The starting design was an 80-residue helical minibinder set against a DUF512 domain-containing protein from Chloroflexota.

Target sequence: MPQPRRVTLVTSVMARPVIEQFAEDIRRTERLEVQVLPIVNKFFGEEVTVAGLLCGQDVLAALEESGNLGDLVLLPRVMLDNEGVRFLDDVTVEEFKARLPVRVEFVRNAQETIDAIRSLAAPTREATAPKVTVRIQAR

Starting binder: MSRDDFDAVFGGFNPESLEQFKIVLGRLLERYRASKDPAERERYVRRMRRLERALDRPPPSEAVEEFHRAIAGVLEEIEQ

A model of the two together, with the target as the first chain:
Amino acid sequence: MPQPRRVTLVTSVMARPVIEQFAEDIRRTERLEVQVLPIVNKFFGEEVTVAGLLCGQDVLAALEESGNLGDLVLLPRVMLDNEGVRFLDDVTVEEFKARLPVRVEFVRNAQETIDAIRSLAAPTREATAPKVTVRIQAR
Amino acid sequence: MSRDDFDAVFGGFNPESLEQFKIVLGRLLERYRASKDPAERERYVRRMRRLERALDRPPPSEAVEEFHRAIAGVLEEIEQ
Repeated sequence: MPQPRRVTLVTSVMARPVIEQFAEDIRRTERLEVQVLPIVNKFFGEEVTVAGLLCGQDVLAALEESGNLGDLVLLPRVMLDNEGVRFLDDVTVEEFKARLPVRVEFVRNAQETIDAIRSLAAPTREATAPKVTVRIQAR
Repeated sequence: MSRDDFDAVFGGFNPESLEQFKIVLGRLLERYRASKDPAERERYVRRMRRLERALDRPPPSEAVEEFHRAIAGVLEEIEQ
């Protein structure tokens, strides 16, 4: 039997309740496994529970420890600088992706999250190489 | 599920998070002051400036304006 596809949604401790509700909706409507992975901020301390203040080293450690990441890891774009190059602790997106054996996307909102998840079902034929696209156009 | 609730948590700012931004600013400043390495000090300055930019979407409030003044003051002290 084919295995269901799995997506890992990286989130913060503060955001977890909202993201878990979203994940339950996705499990139902898209018929795939969703792992919600809240990250503890060890770099600045565990009382810092906001996603935008999470550091790349803590995120990497949690992803590497978790395992079974599936086909796609989705992270909040807010973890990156305005240019989309690095986390708050200067871990670069390039370094981050090089350490993970899974496709990684950074998303800014629910719609981008849904679009990335749905891309698992409909690969393009235009020979478009997978791209890490950091969406900076919010303003 | 509300997309506005999702977008608020993924957008990096909500009113409950402002105290945490202040905590992180304080820790970055402590690390800056403890460092003697110019390259390391410059990295902490960049991180503090990034915190300032992370608030580029919030609704106006007295608390947000207070934080903007605090981080601007820290950056001015550093550049003198």

All structures and outcomes here were computed rather than measured, and real binding may differ.

Three binder helices met the target. On helix 1, F6, V9 and F10 covered a hydrophobic patch that included target V18, I19 and F22. On helix 2, Q20 hydrogen-bonded to target T49 and V50, while F21, V24 and L28 lay along the target loop bearing F44 and L53. Helix 3 reached a more acidic loop, where binder R47 paired with target D90. This design was the first reference, the running best against which a mutant was judged.

Computationally, the binder carrying R3Q/F21I/D56E bound comparably to the reference, which stayed in place. Binder Q3 still touched target A110 but gave up the hydrogen bond to Q111. Binder I21 kept the contact with target L53, and E56 only grazed target N82. An aromatic ring at position 21 therefore seemed optional.

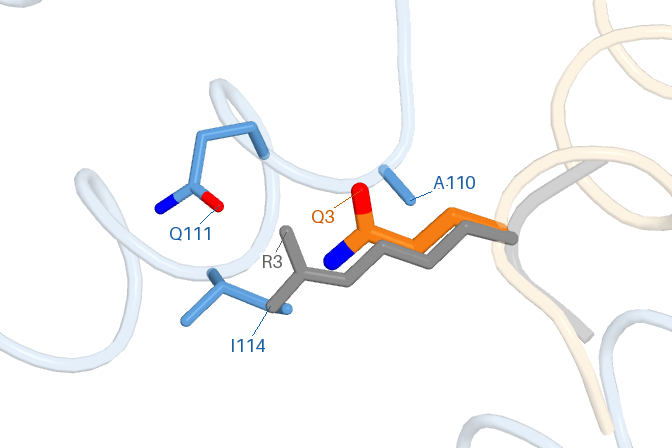
R3Q beside target A110, Q111 and I114, with the old side chain in gray, the new one in orange and target residues in blue. These views use one predicted model apiece and draw its polar contacts as dashes; the description keeps to bonds found in a majority of the models.

Predicted affinity after Q20F/V24Y/R31F was sharply reduced. The original helix 2 residues had all gripped the target loop between F43 and L53, and the mutant could not be placed reliably on the target. Lost hydrogen bonds or crowding by the new rings are plausible causes, but no single mutation can be blamed.

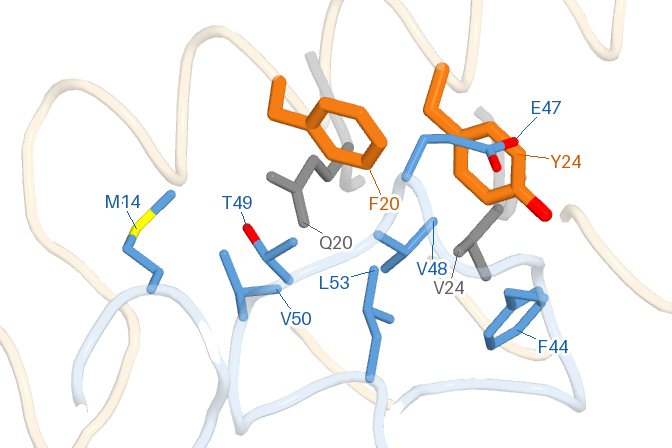
Q20F and V24Y with target F44, V48, T49, V50 and L53.

With F6M/E16Q/Q20V, binding was expected to be poorer. Binder F6 had filled the hydrophobic patch, E16 had brushed target M14, and Q20 had made hydrogen bonds that a valine side chain cannot. The mutant's placement was too uncertain to show which change mattered.

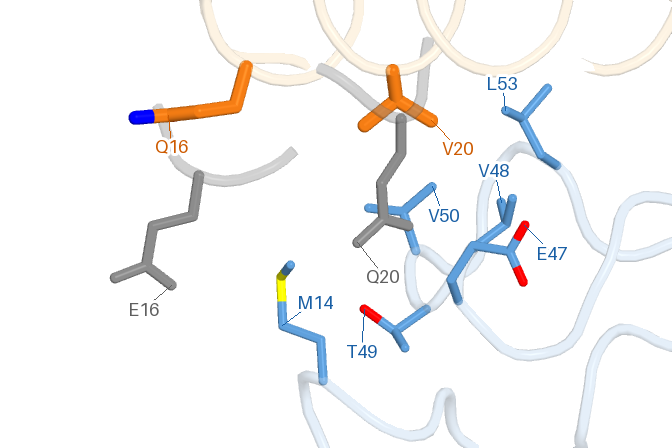
Q20V and E16Q with target M14, V48, T49 and V50.

The next mutant was R3N/Q20Y/D56E, and the computed outcome was essentially no change. Binder Y20 lost glutamine's hydrogen bonds to the target backbone, but still bonded to T49 and spread over M14, E47, V48 and V50, perhaps in compensation. Binder N3 rested on target A110, while E56 found no lasting partner. The starting design remained the reference.

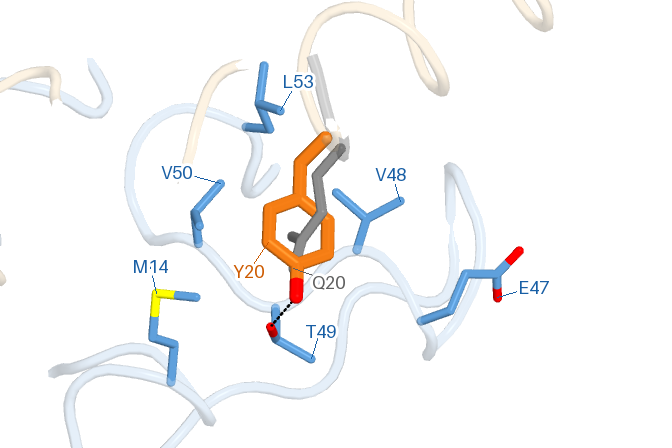
Q20Y among target M14, E47, V48, T49 and V50.

Taken together, F10V/F21Y/R47M appeared to favor binding in the prediction, and this mutant became the reference. On helix 3, M47 gave up arginine's hydrogen bonds and its salt bridge to target D90, but stayed against L88 and D89 and also reached F43 and F44. Binder R43 gained a salt bridge to target D89. Binder V10 only skimmed the patch that F10 had covered, and Y21 stayed on target L53. Methionine plausibly suited its aromatic neighbors, though its contribution was not isolated.

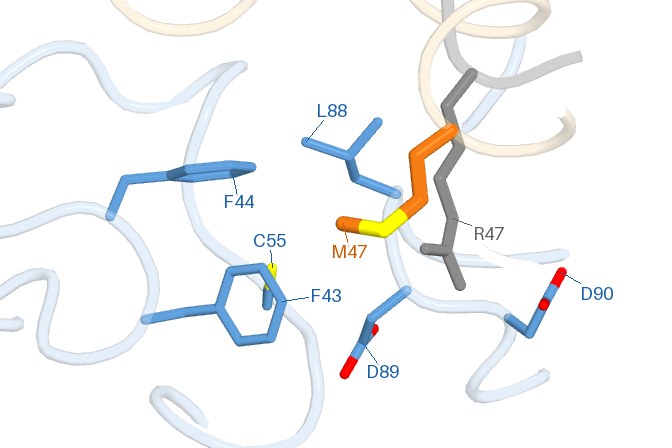
R47M with target F43, F44, L88, D89 and D90.

The binder carrying R53N was computed to bind about as well as the reference and was not kept. On helix 3, R53 had formed a salt bridge with target E83 and a backbone hydrogen bond to N82, whereas asparagine hardly reached N82. Those links seemed dispensable, or were offset by new contacts of binder S17 and L51 with target V50 and L88.

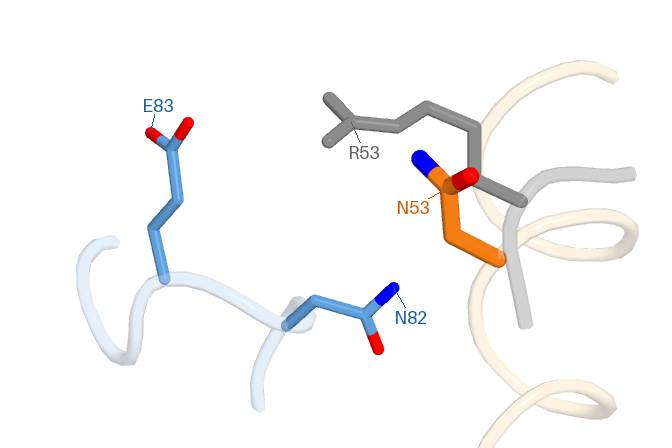
R53N beside target N82 and E83.

Modelled affinity after Y21M improved, and the mutation was carried forward. Both side chains lay against target L53, so the contacts alone do not explain the gain. A flexible, nonpolar methionine may fit that leucine more comfortably than a rigid ring tipped with a hydroxyl.

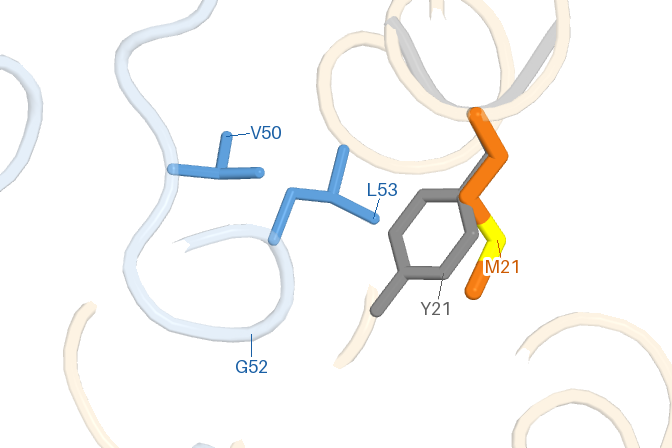
Y21M with target V50, G52 and L53.

With A54M, binding was predicted to be better, and the reference was updated again. The small helix 3 alanine had only brushed target N82, while methionine extended to target G52 and L53. Binder R57 lost a hydrogen bond to target D81, but also a close approach to the positively charged target R77. The likely benefit was fuller packing around target L53, which binder M21 also touched.

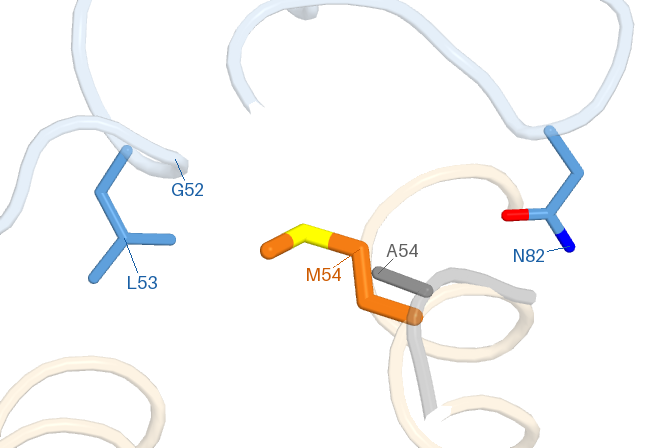
A54M with target G52, L53 and N82.

The binder then received R3L/S17G/R46H, and the outcome was a steep decline in predicted binding. Binder L3 lost the hydrogen bond to target Q111, and H46 made a hydrogen bond to target D90 in place of a salt bridge. Binder R43 also let go of target Q57 and D89. Weaker charge pairing may have contributed, as may glycine's tendency to loosen a helix, here helix 2.

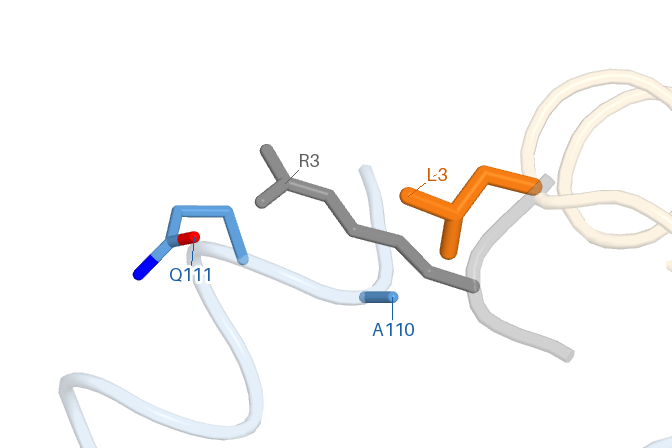
R3L beside target A110 and Q111.

As a set, F6Y/R46E/R53Y appeared to disfavor modelled binding. Binder Y6 kept most of its packing and hydrogen-bonded to target T113, and Y53 exchanged its salt bridge with target E83 for a hydrogen bond. Binder E46 lost hold of target D90. Placing an acid near an acidic loop is a reasonable suspect, although the tyrosines cannot be cleared.

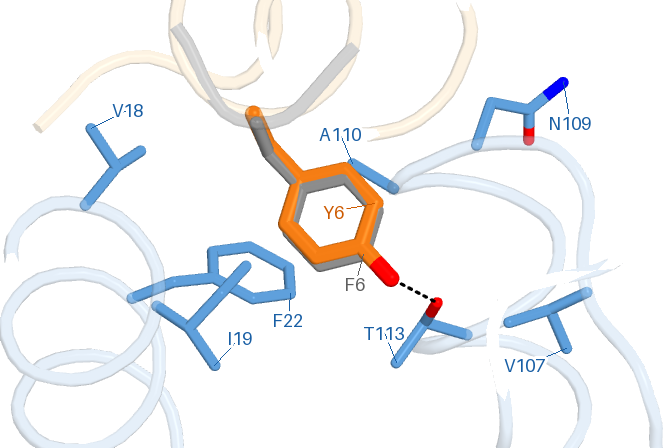
F6Y among target I19, F22, N109, A110 and T113.

Computationally, the M21R binder bound less well than the reference. Arginine still touched target L53, but binder M54 lost its contact there, and binder R57 lost hydrogen bonds to the backbone of target V78 and L80. A charged group probably disturbed this nonpolar cluster, and new contacts elsewhere on helix 3 did not make up for it.

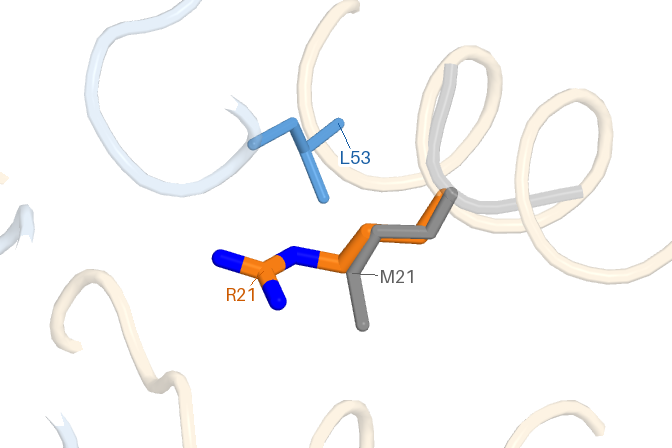
M21R beside target L53.

Affinity was predicted to fall after R27L. On helix 2, R27 had leaned on target F44, hydrogen-bonded to its backbone and formed a salt bridge with E47. Leucine preserved only the packing, and binder R31 and M47 lost contacts with target F43 and F44, respectively. This site seemed to need arginine's charged tip as well as its hydrocarbon stem.

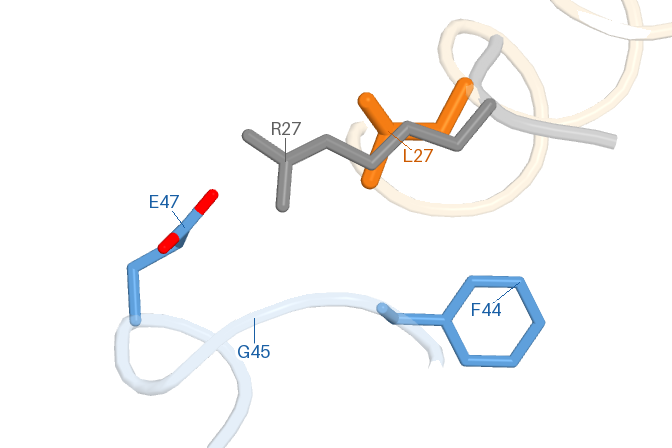
R27L with target F44, G45 and E47.

With F6G, poorer binding was expected. The phenylalanine had touched target I19, F22, N109, A110 and T113, and glycine held on to none of them. Binder R3 and D7 also lost contacts with target A110. Removing the side chain probably left the patch underfilled and may have made helix 1 less stable.

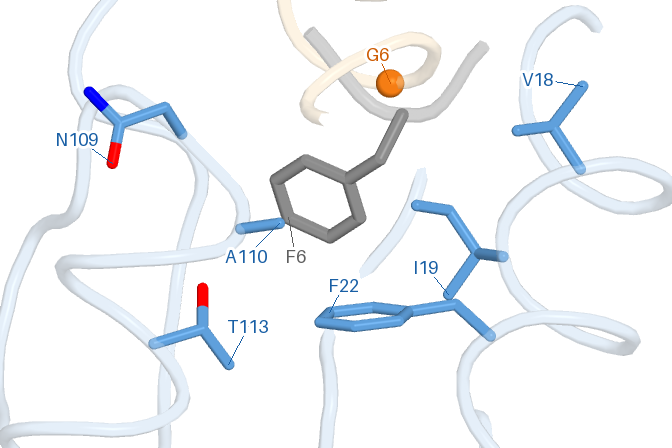
F6G with target I19, F22, N109, A110 and T113.

Another mutant carried R57K, and computed binding showed no real change, so arginine stayed. From the loop after helix 3, R57 had hydrogen-bonded to target V78, L80 and N82, while lysine made only glancing contact. Those bonds apparently added little, perhaps because water could satisfy the same groups.

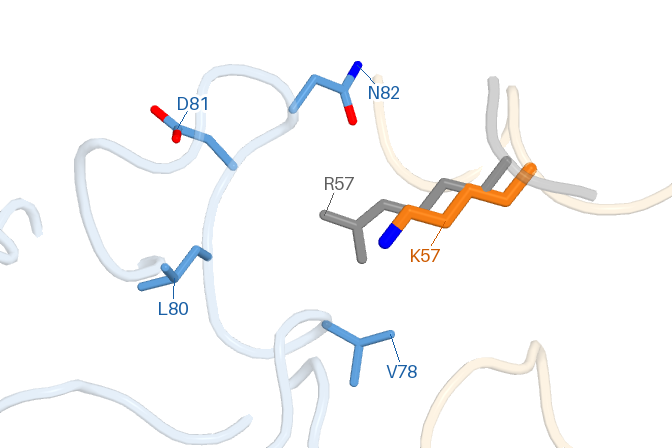
R57K with target V78, L80, D81 and N82.

In combination, E16G/R50L/R53Y appeared strongly unfavorable for predicted binding. Binder L50 still touched target L88 but lost the hydrogen bond to its backbone and the salt bridge to D90. Binder G16 left target M14, and Y53 no longer paired with target E83. Since R53N had been tolerated, suspicion falls more on losing R50 or putting glycine in helix 2, though tyrosine could carry its own cost.

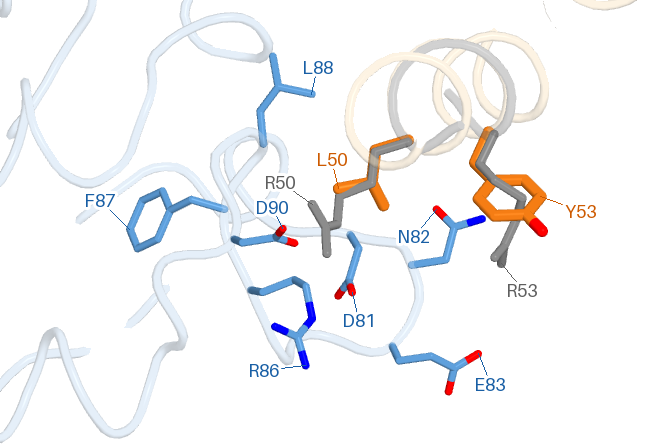
R50L and R53Y with target N82, E83, R86, L88 and D90.

The binder carrying M1P/F6L/V10F was computed to bind better than the reference and replaced it. Binder V10 had touched target P76, whereas the restored F10 lay against target F22, R108, N109 and A110. The smaller L6 retained target F22 and A110, and P1 met target V18, Q21 and F22, where methionine had made no lasting contact. Binder R3 lost its contacts. Leucine may have made room for the ring at position 10, but the gain belongs to the three mutations jointly.

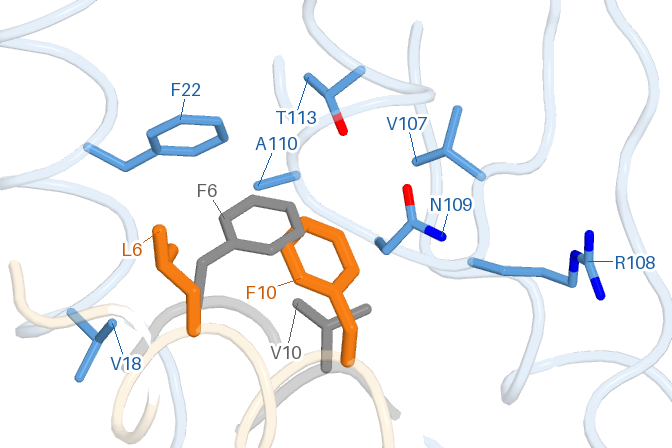
V10F and F6L with target F22, R108, N109 and A110.

Predicted affinity after R3E/D5Q/E66R was about the same, and the reference stood. Binder positions 3 and 66 had no stable target contact before or after, and Q5 rested on target V18 as aspartate had. The two charge reversals were probably tolerated because neither residue engaged the target.

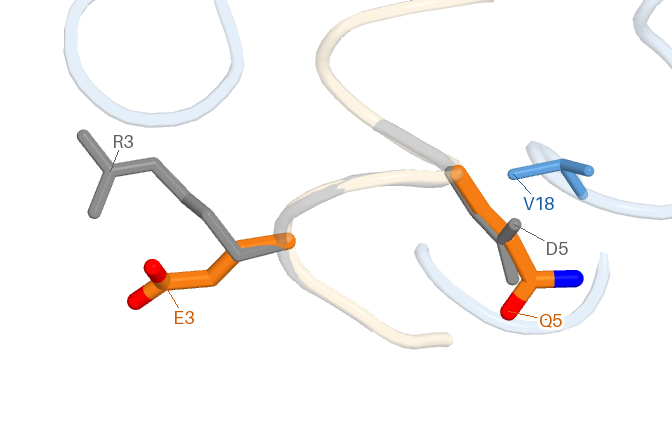
D5Q and R3E with target V18.

The best design overall was thus the one produced by M1P/F6L/V10F. It differed from the start by M1P/F6L/F21M/R47M/A54M, with position 10 back at phenylalanine. It was predicted to bind far better than the starting design, through a confidently modelled interface.

Final binder: PSRDDLDAVFGGFNPESLEQMKIVLGRLLERYRASKDPAERERYVRMMRRLERMLDRPPPSEAVEEFHRAIAGVLEEIEQ

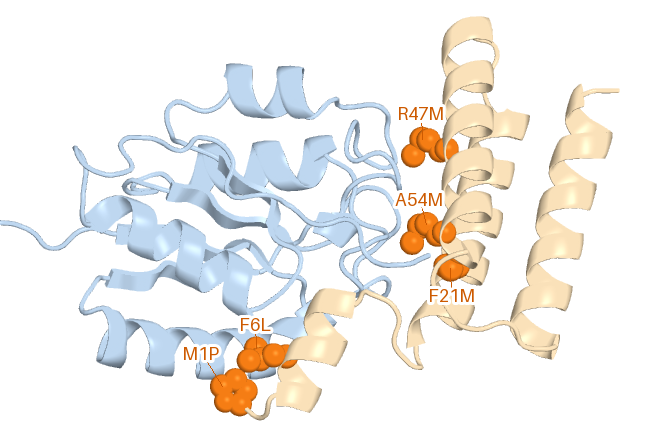
The final complex, with the target in pale blue, the binder in pale orange and side chains that differ from the start as orange spheres.

For this target, the predictions favor nonpolar coverage of two surfaces. The patch around target V18, F22 and A110 was served by binder P1, L6, V9 and F10, with the sizes at positions 6 and 10 best considered together. The surface around target F43, F44 and L53 suited methionines at binder positions 21, 47 and 54, alongside V24 and L28. Single mutations support M21 and M54, while M47 arrived as part of a group.

Around that packing, the predictions favor arginine at binder position 27 for target F44 and E47 and, less certainly, arginines at 46 and 50 for target D90 and a hydrogen-bonding side chain at 20 for target T49. Binder positions 3, 53 and 57 tolerated some substitutions despite their polar contacts. The changes to avoid are a positive charge at 21, a purely nonpolar residue at 27 and removal of the side chain at 6. Glycine in helix 2 and lost salt bridges to target D90 also deserve caution, since they occurred together in two of the largest predicted declines.